Side-chain swaps in a minibinder against a bacterial Rrf2 family protein

The starting design is an 89-residue minibinder that rests its first and third helices against a bacterial Rrf2 family protein. All structures and binding effects described here are inferred by computation, and none has been measured.

Target sequence: MKISTKGRYALRMMLEFALHPDECTKINQVAKRQQISEKYLEQIVTILSRAGYVKSMRGAQGGYMLTKEPSEYTVGMILRLTEGSLAPVACLDADEPCGRSSTCVTLDVWRQLNDAINQVVDHVTLADLVKEQLAKPGYTLL

Starting design: GPLVDSESPGYHEAMAELRELFDRLIVAALFDEKEFFRVHKEIAAKLADLAGRVTDQKAKRRVAELQRKLGRLYARFMRHLARERLAAQ

Modelled complex:
Amino acid sequence: MKISTKGRYALRMMLEFALHPDECTKINQVAKRQQISEKYLEQIVTILSRAGYVKSMRGAQGGYMLTKEPSEYTVGMILRLTEGSLAPVACLDADEPCGRSSTCVTLDVWRQLNDAINQVVDHVTLADLVKEQLAKPGYTLL
Amino acid sequence: GPLVDSESPGYHEAMAELRELFDRLIVAALFDEKEFFRVHKEIAAKLADLAGRVTDQKAKRRVAELQRKLGRLYARFMRHLARERLAAQ
């Protein structure tokens, strides 16, 4: 299974907002720091804003900031906005169950993978990522 | 301490120490209230000392910017604590 570029960049964008909690962050600042095109980030920030995860602020010191504390965002919350389902196979989605679910022995493997994915992404918060980022040698916030 | 300007090794050393302390402050705001207050006090003291030692306008503006940043982080943290106290009632 591969998380899309959109999902990866959404996490990196949210991380940039969390690293600068005292001020708004402009899209061009995220683009420079994360080496992602501004055009692509505009698409991603629209998704995040519509979900209420970030808000825009107007003016010369404007930009975007988080609407919640970093501990209130899980990786899973952010990835599901961009990926939809994180299930490894479509049969596990509530809206499209596999017609063979009662007799399909391989479905148990996919259920275990799905549980492992959810266990990881739903227990890692944006606050955890801030701590890990600032522990990296060579990263500078200022 | 000795006077410094924005090109001095002493200024650059002080800035590197402040960057590390601000990193610690950001993490502490998320995980450790006691650590936040301890690091905040240390940053405030270092910025006050550096403010008395810088001689050029570039360095003076940078120190003032960091003092304002510290103030914003403190105010944000205090609002967070106030919200937590109200939620616990």
């Amino acid at each position: 299974m591969k998380i899309s570029t959109k999902g990866r960049y959404a996490l990196r964008m949210m991380l940039e907002f969390a690293l600068h909690p005292d001020e708004c962050t402009k899209i061009n600042q995220v683009a420079k720091r994360q080496q992602i095109s501004e055009k692509y980030l505009e698409q991603i920030v629209t998704i995040l804003s519509r979900a209420g995860y970030v808000k825009s602020m107007r003016g010369a010191q404007g930009g975007y900031m988080l609407t919640k504390e970093p501990s209130e965002y899980t990786v899973g919350m952010i990835l599901r906005l961009t990926e939809g389902s994180l299930a490894p196979v479509a049969c596990l989605d509530a809206d499209e169950p596999c017609g063979r679910s009662s007799t399909c022995v391989t479905l148990d493997v996919w259920r275990q993978l799905n549980d492992a994915i959810n266990q990881v992404v739903d227990h890692v918060t944006l606050a955890d990522l801030v701590k890990e980022q600032l522990a990296k040698p060579g990263y500078t916030l200022l | 301490g000795p006077l410094v300007d924005s090109e001095s090794p002493g200024y650059h050393e002080a800035m590197a120490e402040l960057r590390e302390l601000f990193d610690r402050l950001i993490v502490a705001a998320l995980f450790d209230e006691k650590e936040f207050f301890r690091v905040h006090k240390e940053i405030a003291a270092k910025l006050a000392d550096l403010a008395g030692r810088v001689t050029d306008q570039k360095a003076k503006r940078r120190v003032a910017e960091l003092q304002r940043k510290l103030g914003r982080l403190y105010a944000r943290f205090m609002r967070h604590l106030a919200r937590e106290r109200l939620a616990a009632q």

On the binder's first helix, Arg19 and Phe22 meet the target's last residue, Leu142. Asp23, Ile26 and Val27 gather around target Leu134, Leu30 lies against target Pro70, Ala127 and Val130, and Phe31 covers target Ala127 and Lys131. The third helix supplies positive charge: Lys69 and Arg72 pair with target Asp22, and Arg83 with target Glu69. This design is the first reference, and each variant is made from and compared with the reference, the best design so far.

Aspartate in place of Arg19 is predicted to impair binding severely. The arginine lay against target Leu142, but the variant cannot be placed reliably on the target, so its contacts offer no explanation.

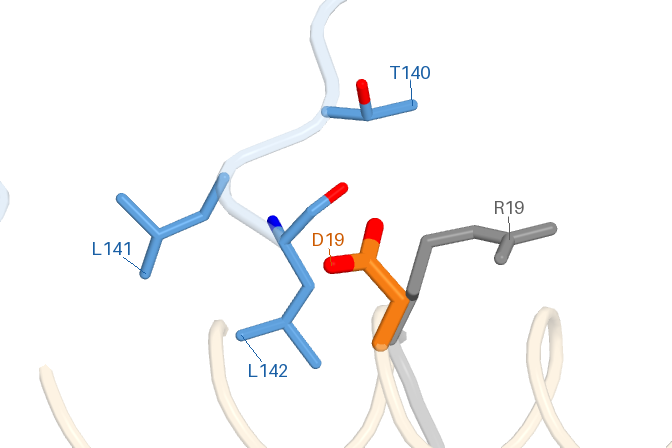
Aspartate in place of Arg19, overlaid on the reference pose near target Thr140, Leu141 and Leu142, with the old side chain gray, the new one orange and target residues blue. Throughout, dashed lines are the polar contacts of just the one model drawn; only those that persist from model to model count as bonds in the text.

With arginine in place of Leu30, glutamine in place of Arg62 and lysine in place of Arg76, the modelled interaction gets much weaker. No dependable binding arrangement emerges. Putting charge on the nonpolar patch under Leu30 could be costly, as could disturbing Arg76's hydrogen bond to the backbone of target Pro21, but the effects cannot be separated.

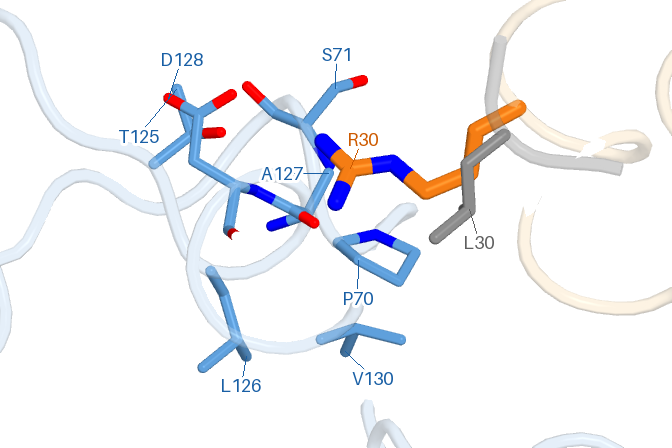
Arginine in place of Leu30, overlaid on the reference pose near target Pro70, Ala127 and Val130.

Tyrosine in place of Phe31 is computed to be about neutral and is not kept. The ring still covers target Ala127 and Lys131 and adds hydrogen bonds to target Ala127 and Asp128, which may only repay the cost of taking its hydroxyl out of water.

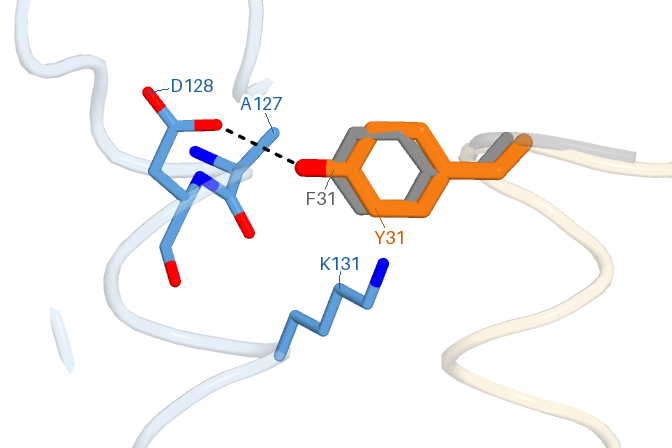
Tyrosine in place of Phe31, with target Ala127, Asp128 and Lys131.

Asparagine in place of Arg72 is predicted to diminish binding. Arginine formed salt bridges with target Asp22 and Glu23 and a hydrogen bond to the former's backbone. Asparagine merely touches that aspartate, suggesting that this acidic loop prefers a long, positive partner.

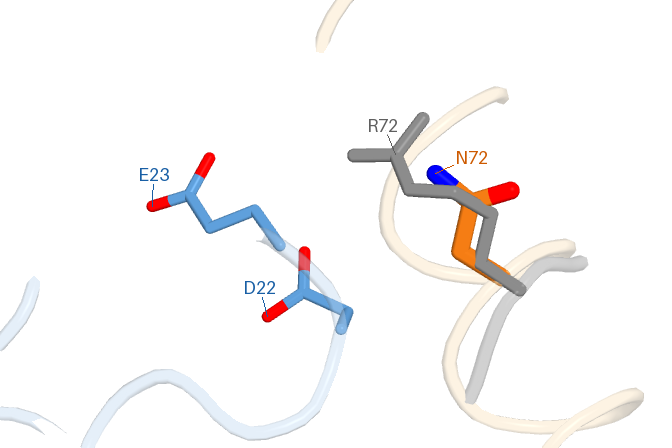
Asparagine in place of Arg72, with target Asp22 and Glu23.

A variant with alanine in place of Leu18, methionine in place of Arg19 and glutamate in place of Leu73 is expected to be a far weaker binder. Its position on the target is uncertain. Leu73 sat against target Asp22, where glutamate might be repelled, though the two swaps near target Leu142 may also contribute.

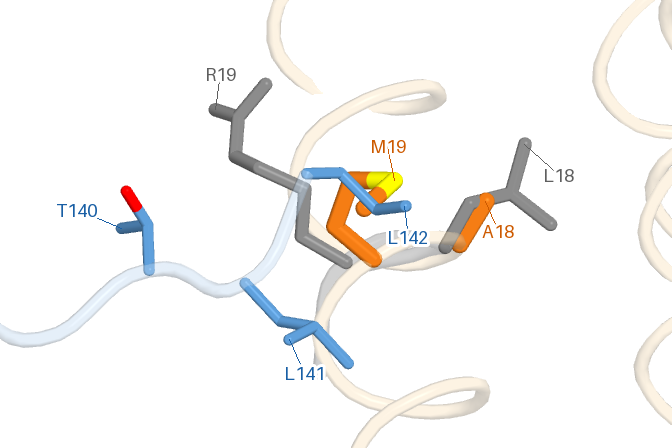
Methionine in place of Arg19 and alanine in place of Leu18, overlaid on the reference pose near target Thr140, Leu141 and Leu142.

Leucine in place of Phe31 is computed to be strongly unfavorable. No convincing complex forms, perhaps because a branched side chain cannot reproduce the flat face that the ring offered to target Ala127 and Lys131.

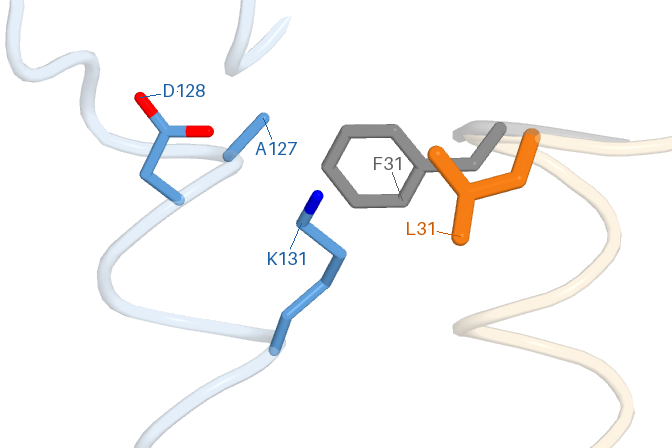
Leucine in place of Phe31, with target Ala127, Asp128 and Lys131.

Lysine in place of Asp23 is predicted to boost binding greatly. Aspartate reached only target Leu134, whereas lysine also lies along target Tyr139 and Leu141 and hydrogen bonds to that tyrosine's backbone. A long carbon chain ending in a hydrogen-bond donor seems well matched to the target's tail. This variant becomes the reference.

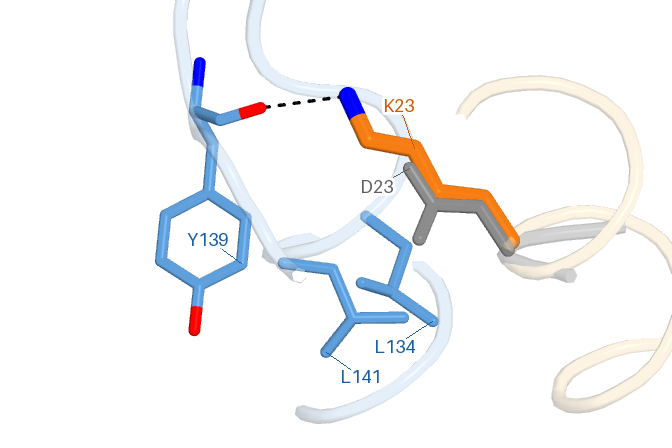
Lysine in place of Asp23, with target Leu134, Tyr139 and Leu141.

Together, leucine in place of Val27, methionine in place of Leu30 and tyrosine in place of Phe31 are predicted to impair binding. The first two keep their target partners, while the tyrosine hydrogen bonds to the backbone of target Ala127 but loses the ring's packing. Three neighboring swaps may crowd one another.

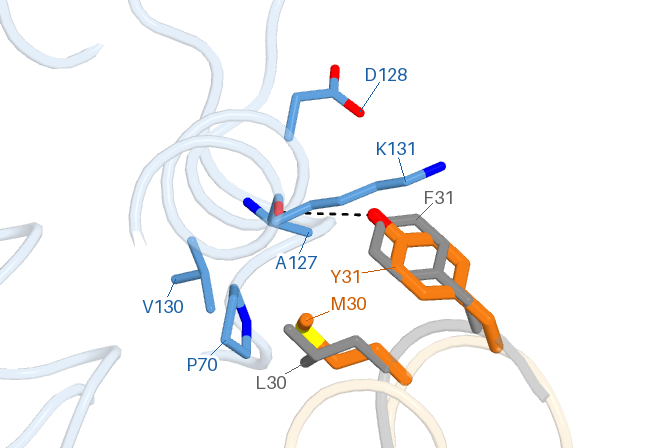
Methionine in place of Leu30 and tyrosine in place of Phe31, with target Pro70, Ala127, Val130 and Lys131.

With isoleucine in place of Arg76, the modelled interaction gets far weaker. In the reference, this arginine rests on target Pro21 and forms a salt bridge with target Glu69. Isoleucine has neither the reach nor the charge, which may be why the variant finds no reliable placement.

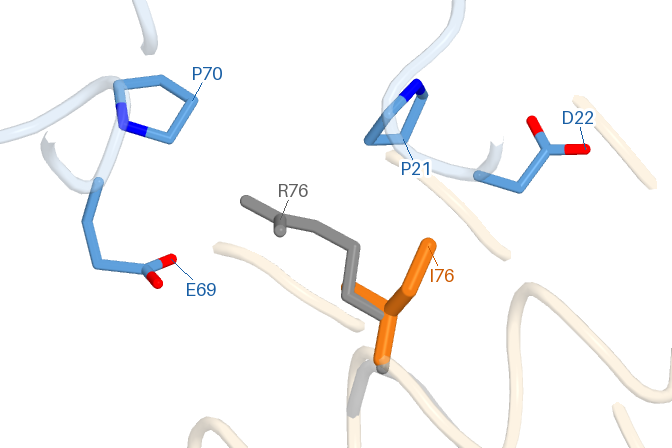
Isoleucine in place of Arg76, overlaid on the reference pose near target Pro21 and Glu69.

Arginine in place of His80 leaves predicted binding about level, so histidine stays. The contact with target Glu69 gains a salt bridge, possibly redundant because binder Arg76 and Arg83 already pair with that glutamate.

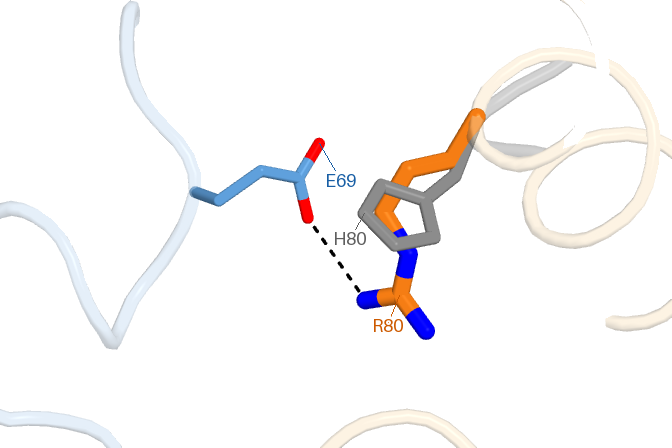
Arginine in place of His80, with target Glu69.

Isoleucine in place of Phe31 is computed to be unfavorable. It still touches target Lys131 but loses target Ala127, supporting the idea that an aromatic ring spans this helix surface best.

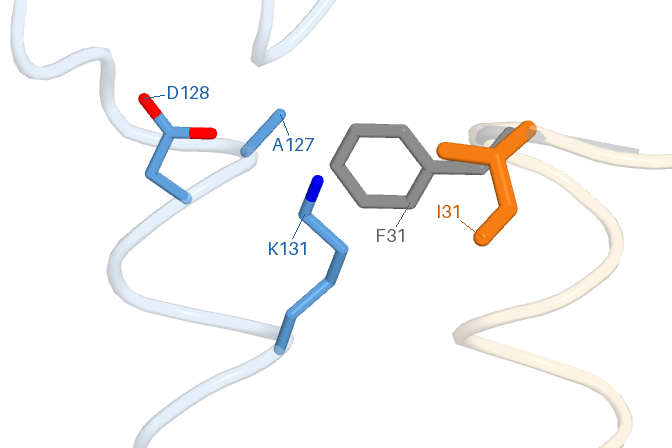
Isoleucine in place of Phe31, with target Ala127, Asp128 and Lys131.

Phenylalanine in place of Lys23 is predicted to diminish binding sharply. The ring keeps lysine's packing partners and adds target Leu19 and Gln133, but the backbone hydrogen bond disappears and binder Ile26 comes away from target Leu134. The extra bulk may disturb the surrounding fit.

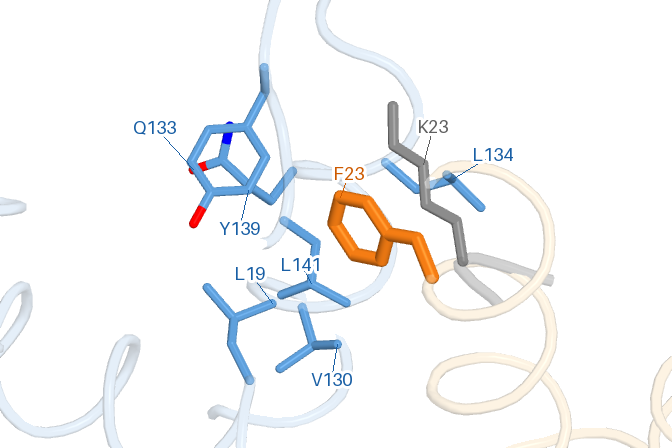
Phenylalanine in place of Lys23, with target Leu19, Gln133, Leu134, Tyr139 and Leu141.

Glycine in place of Ala29 is computed to make little difference and is not carried forward. Neither residue has a lasting contact with the target from this spot on the first helix.

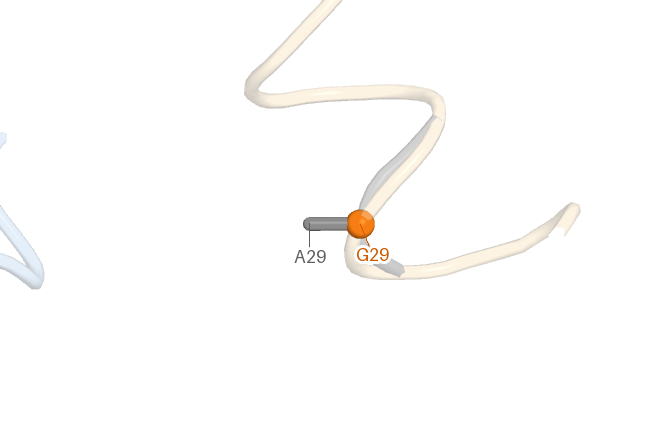
Glycine in place of Ala29, with no target residue close enough to draw.

With methionine in place of Leu30, the modelled interaction is essentially unchanged, and leucine stays. Methionine covers the same target Pro70, Ala127 and Val130, so this patch appears to accept either nonpolar chain. Binder Lys69 also gains a salt bridge to target Glu23, without evident benefit.

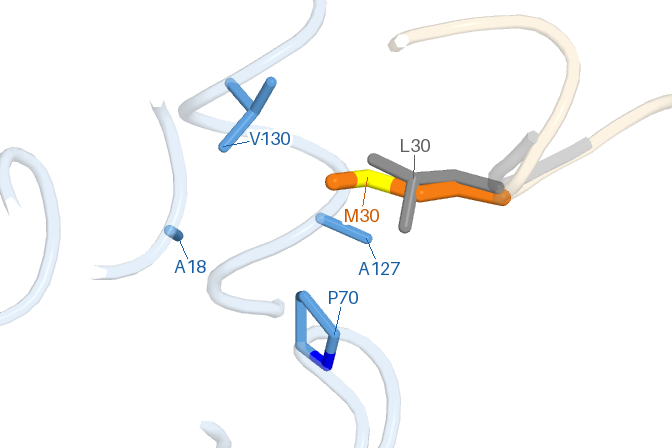
Methionine in place of Leu30, with target Pro70, Ala127 and Val130.

Aspartate in place of Val27 is expected to give a much weaker binder. Valine nestled against target Lys131 and Leu134, and the variant has no well-defined position. A carboxylate probably suits this carbon-rich surface poorly, despite the nearby lysine.

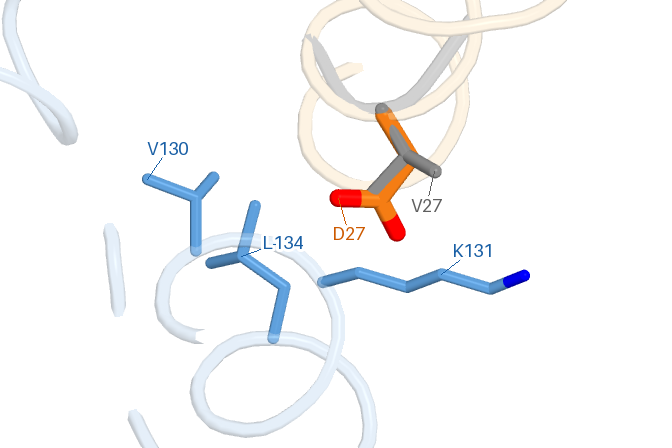
Aspartate in place of Val27, overlaid on the reference pose near target Val130, Lys131 and Leu134.

Tyrosine in place of Lys23 is computed to be highly unfavorable. It keeps the same packing partners and hydrogen bonds to the backbone of both target Tyr139 and Leu141, so the contacts do not explain the loss. Taken with phenylalanine, it suggests that lysine's flexibility or charge matters.

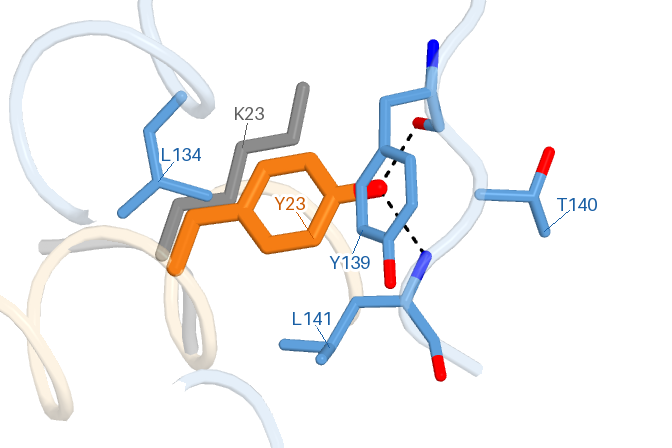
Tyrosine in place of Lys23, with target Leu134, Tyr139 and Leu141.

Aspartate in place of Leu30 is predicted to impair binding. It keeps target Ala127 but gives up target Pro70 and Val130 and brings negative charge near target Glu69. Lost packing and repulsion probably both contribute.

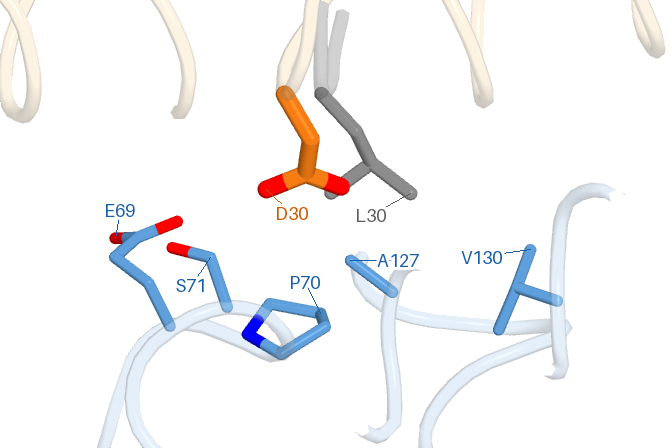
Aspartate in place of Leu30, with target Glu69, Pro70, Ala127 and Val130.

Together, aspartate in place of Arg19, valine in place of Ile26 and glutamate in place of His40 are predicted to improve binding, and all three are kept. Where arginine met only target Leu142, aspartate touches target Thr140, Leu141 and Leu142 and hydrogen bonds to the backbone of both leucines. Valine retains target Leu134 but releases target Leu141, and position 40, on the second helix, makes no steady contact before or after. No single swap can take the credit. Asp19 alone was computed to be very unfavorable in the starting design, so its effect seems to depend on its surroundings, perhaps binder Lys23 or Val26.

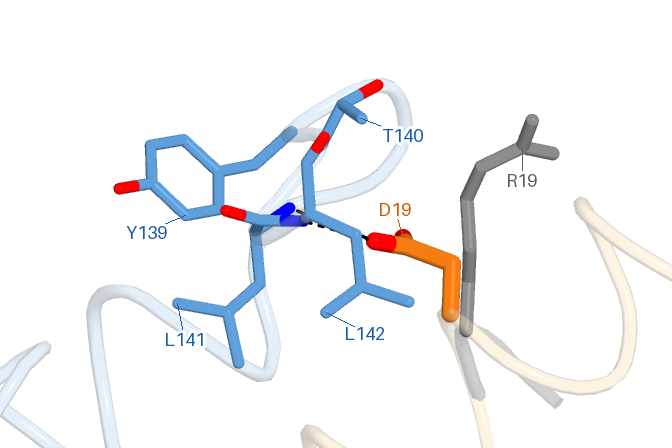
Aspartate in place of Arg19, with target Tyr139, Thr140, Leu141 and Leu142.

This last variant is the best overall. It differs from the starting design by Asp19, Lys23, Val26 and Glu40, is expected to be a much stronger binder, and has a confidently modelled interface.

Final design: GPLVDSESPGYHEAMAELDELFKRLVVAALFDEKEFFRVEKEIAAKLADLAGRVTDQKAKRRVAELQRKLGRLYARFMRHLARERLAAQ

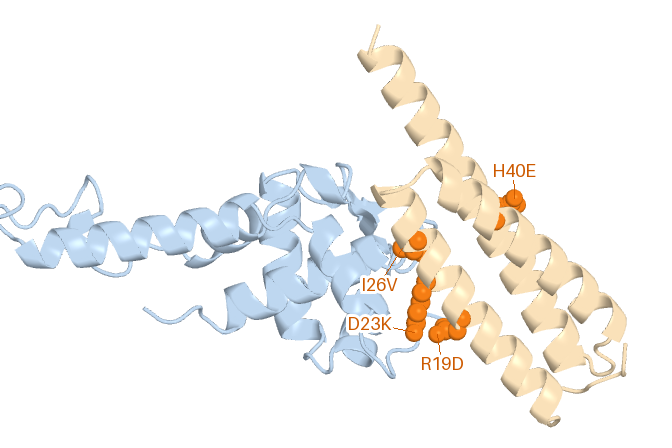
The final complex, with the target pale blue, the binder pale orange and side chains that differ from the start as orange spheres.

The predictions favor a binder whose first helix engages both the target's tail and the helix before it. Lysine at binder position 23 is the clearest preference, and aspartate at 19 is supported only alongside Lys23, Val26 and Glu40. Further along, they favor valine at 27, leucine or methionine at 30, and an aromatic ring at 31. On the third helix, they favor arginine at 72 and 76, facing target Asp22 and Glu69 respectively, while further positive charge at 80 adds little.

The predictions argue against aromatic rings at binder position 23, aspartate at 27 or 30, leucine or isoleucine at 31, and shorter, uncharged residues at 72 or 76. Swaps that look neutral alone need checking in combination, and added contacts do not by themselves mean stronger predicted binding.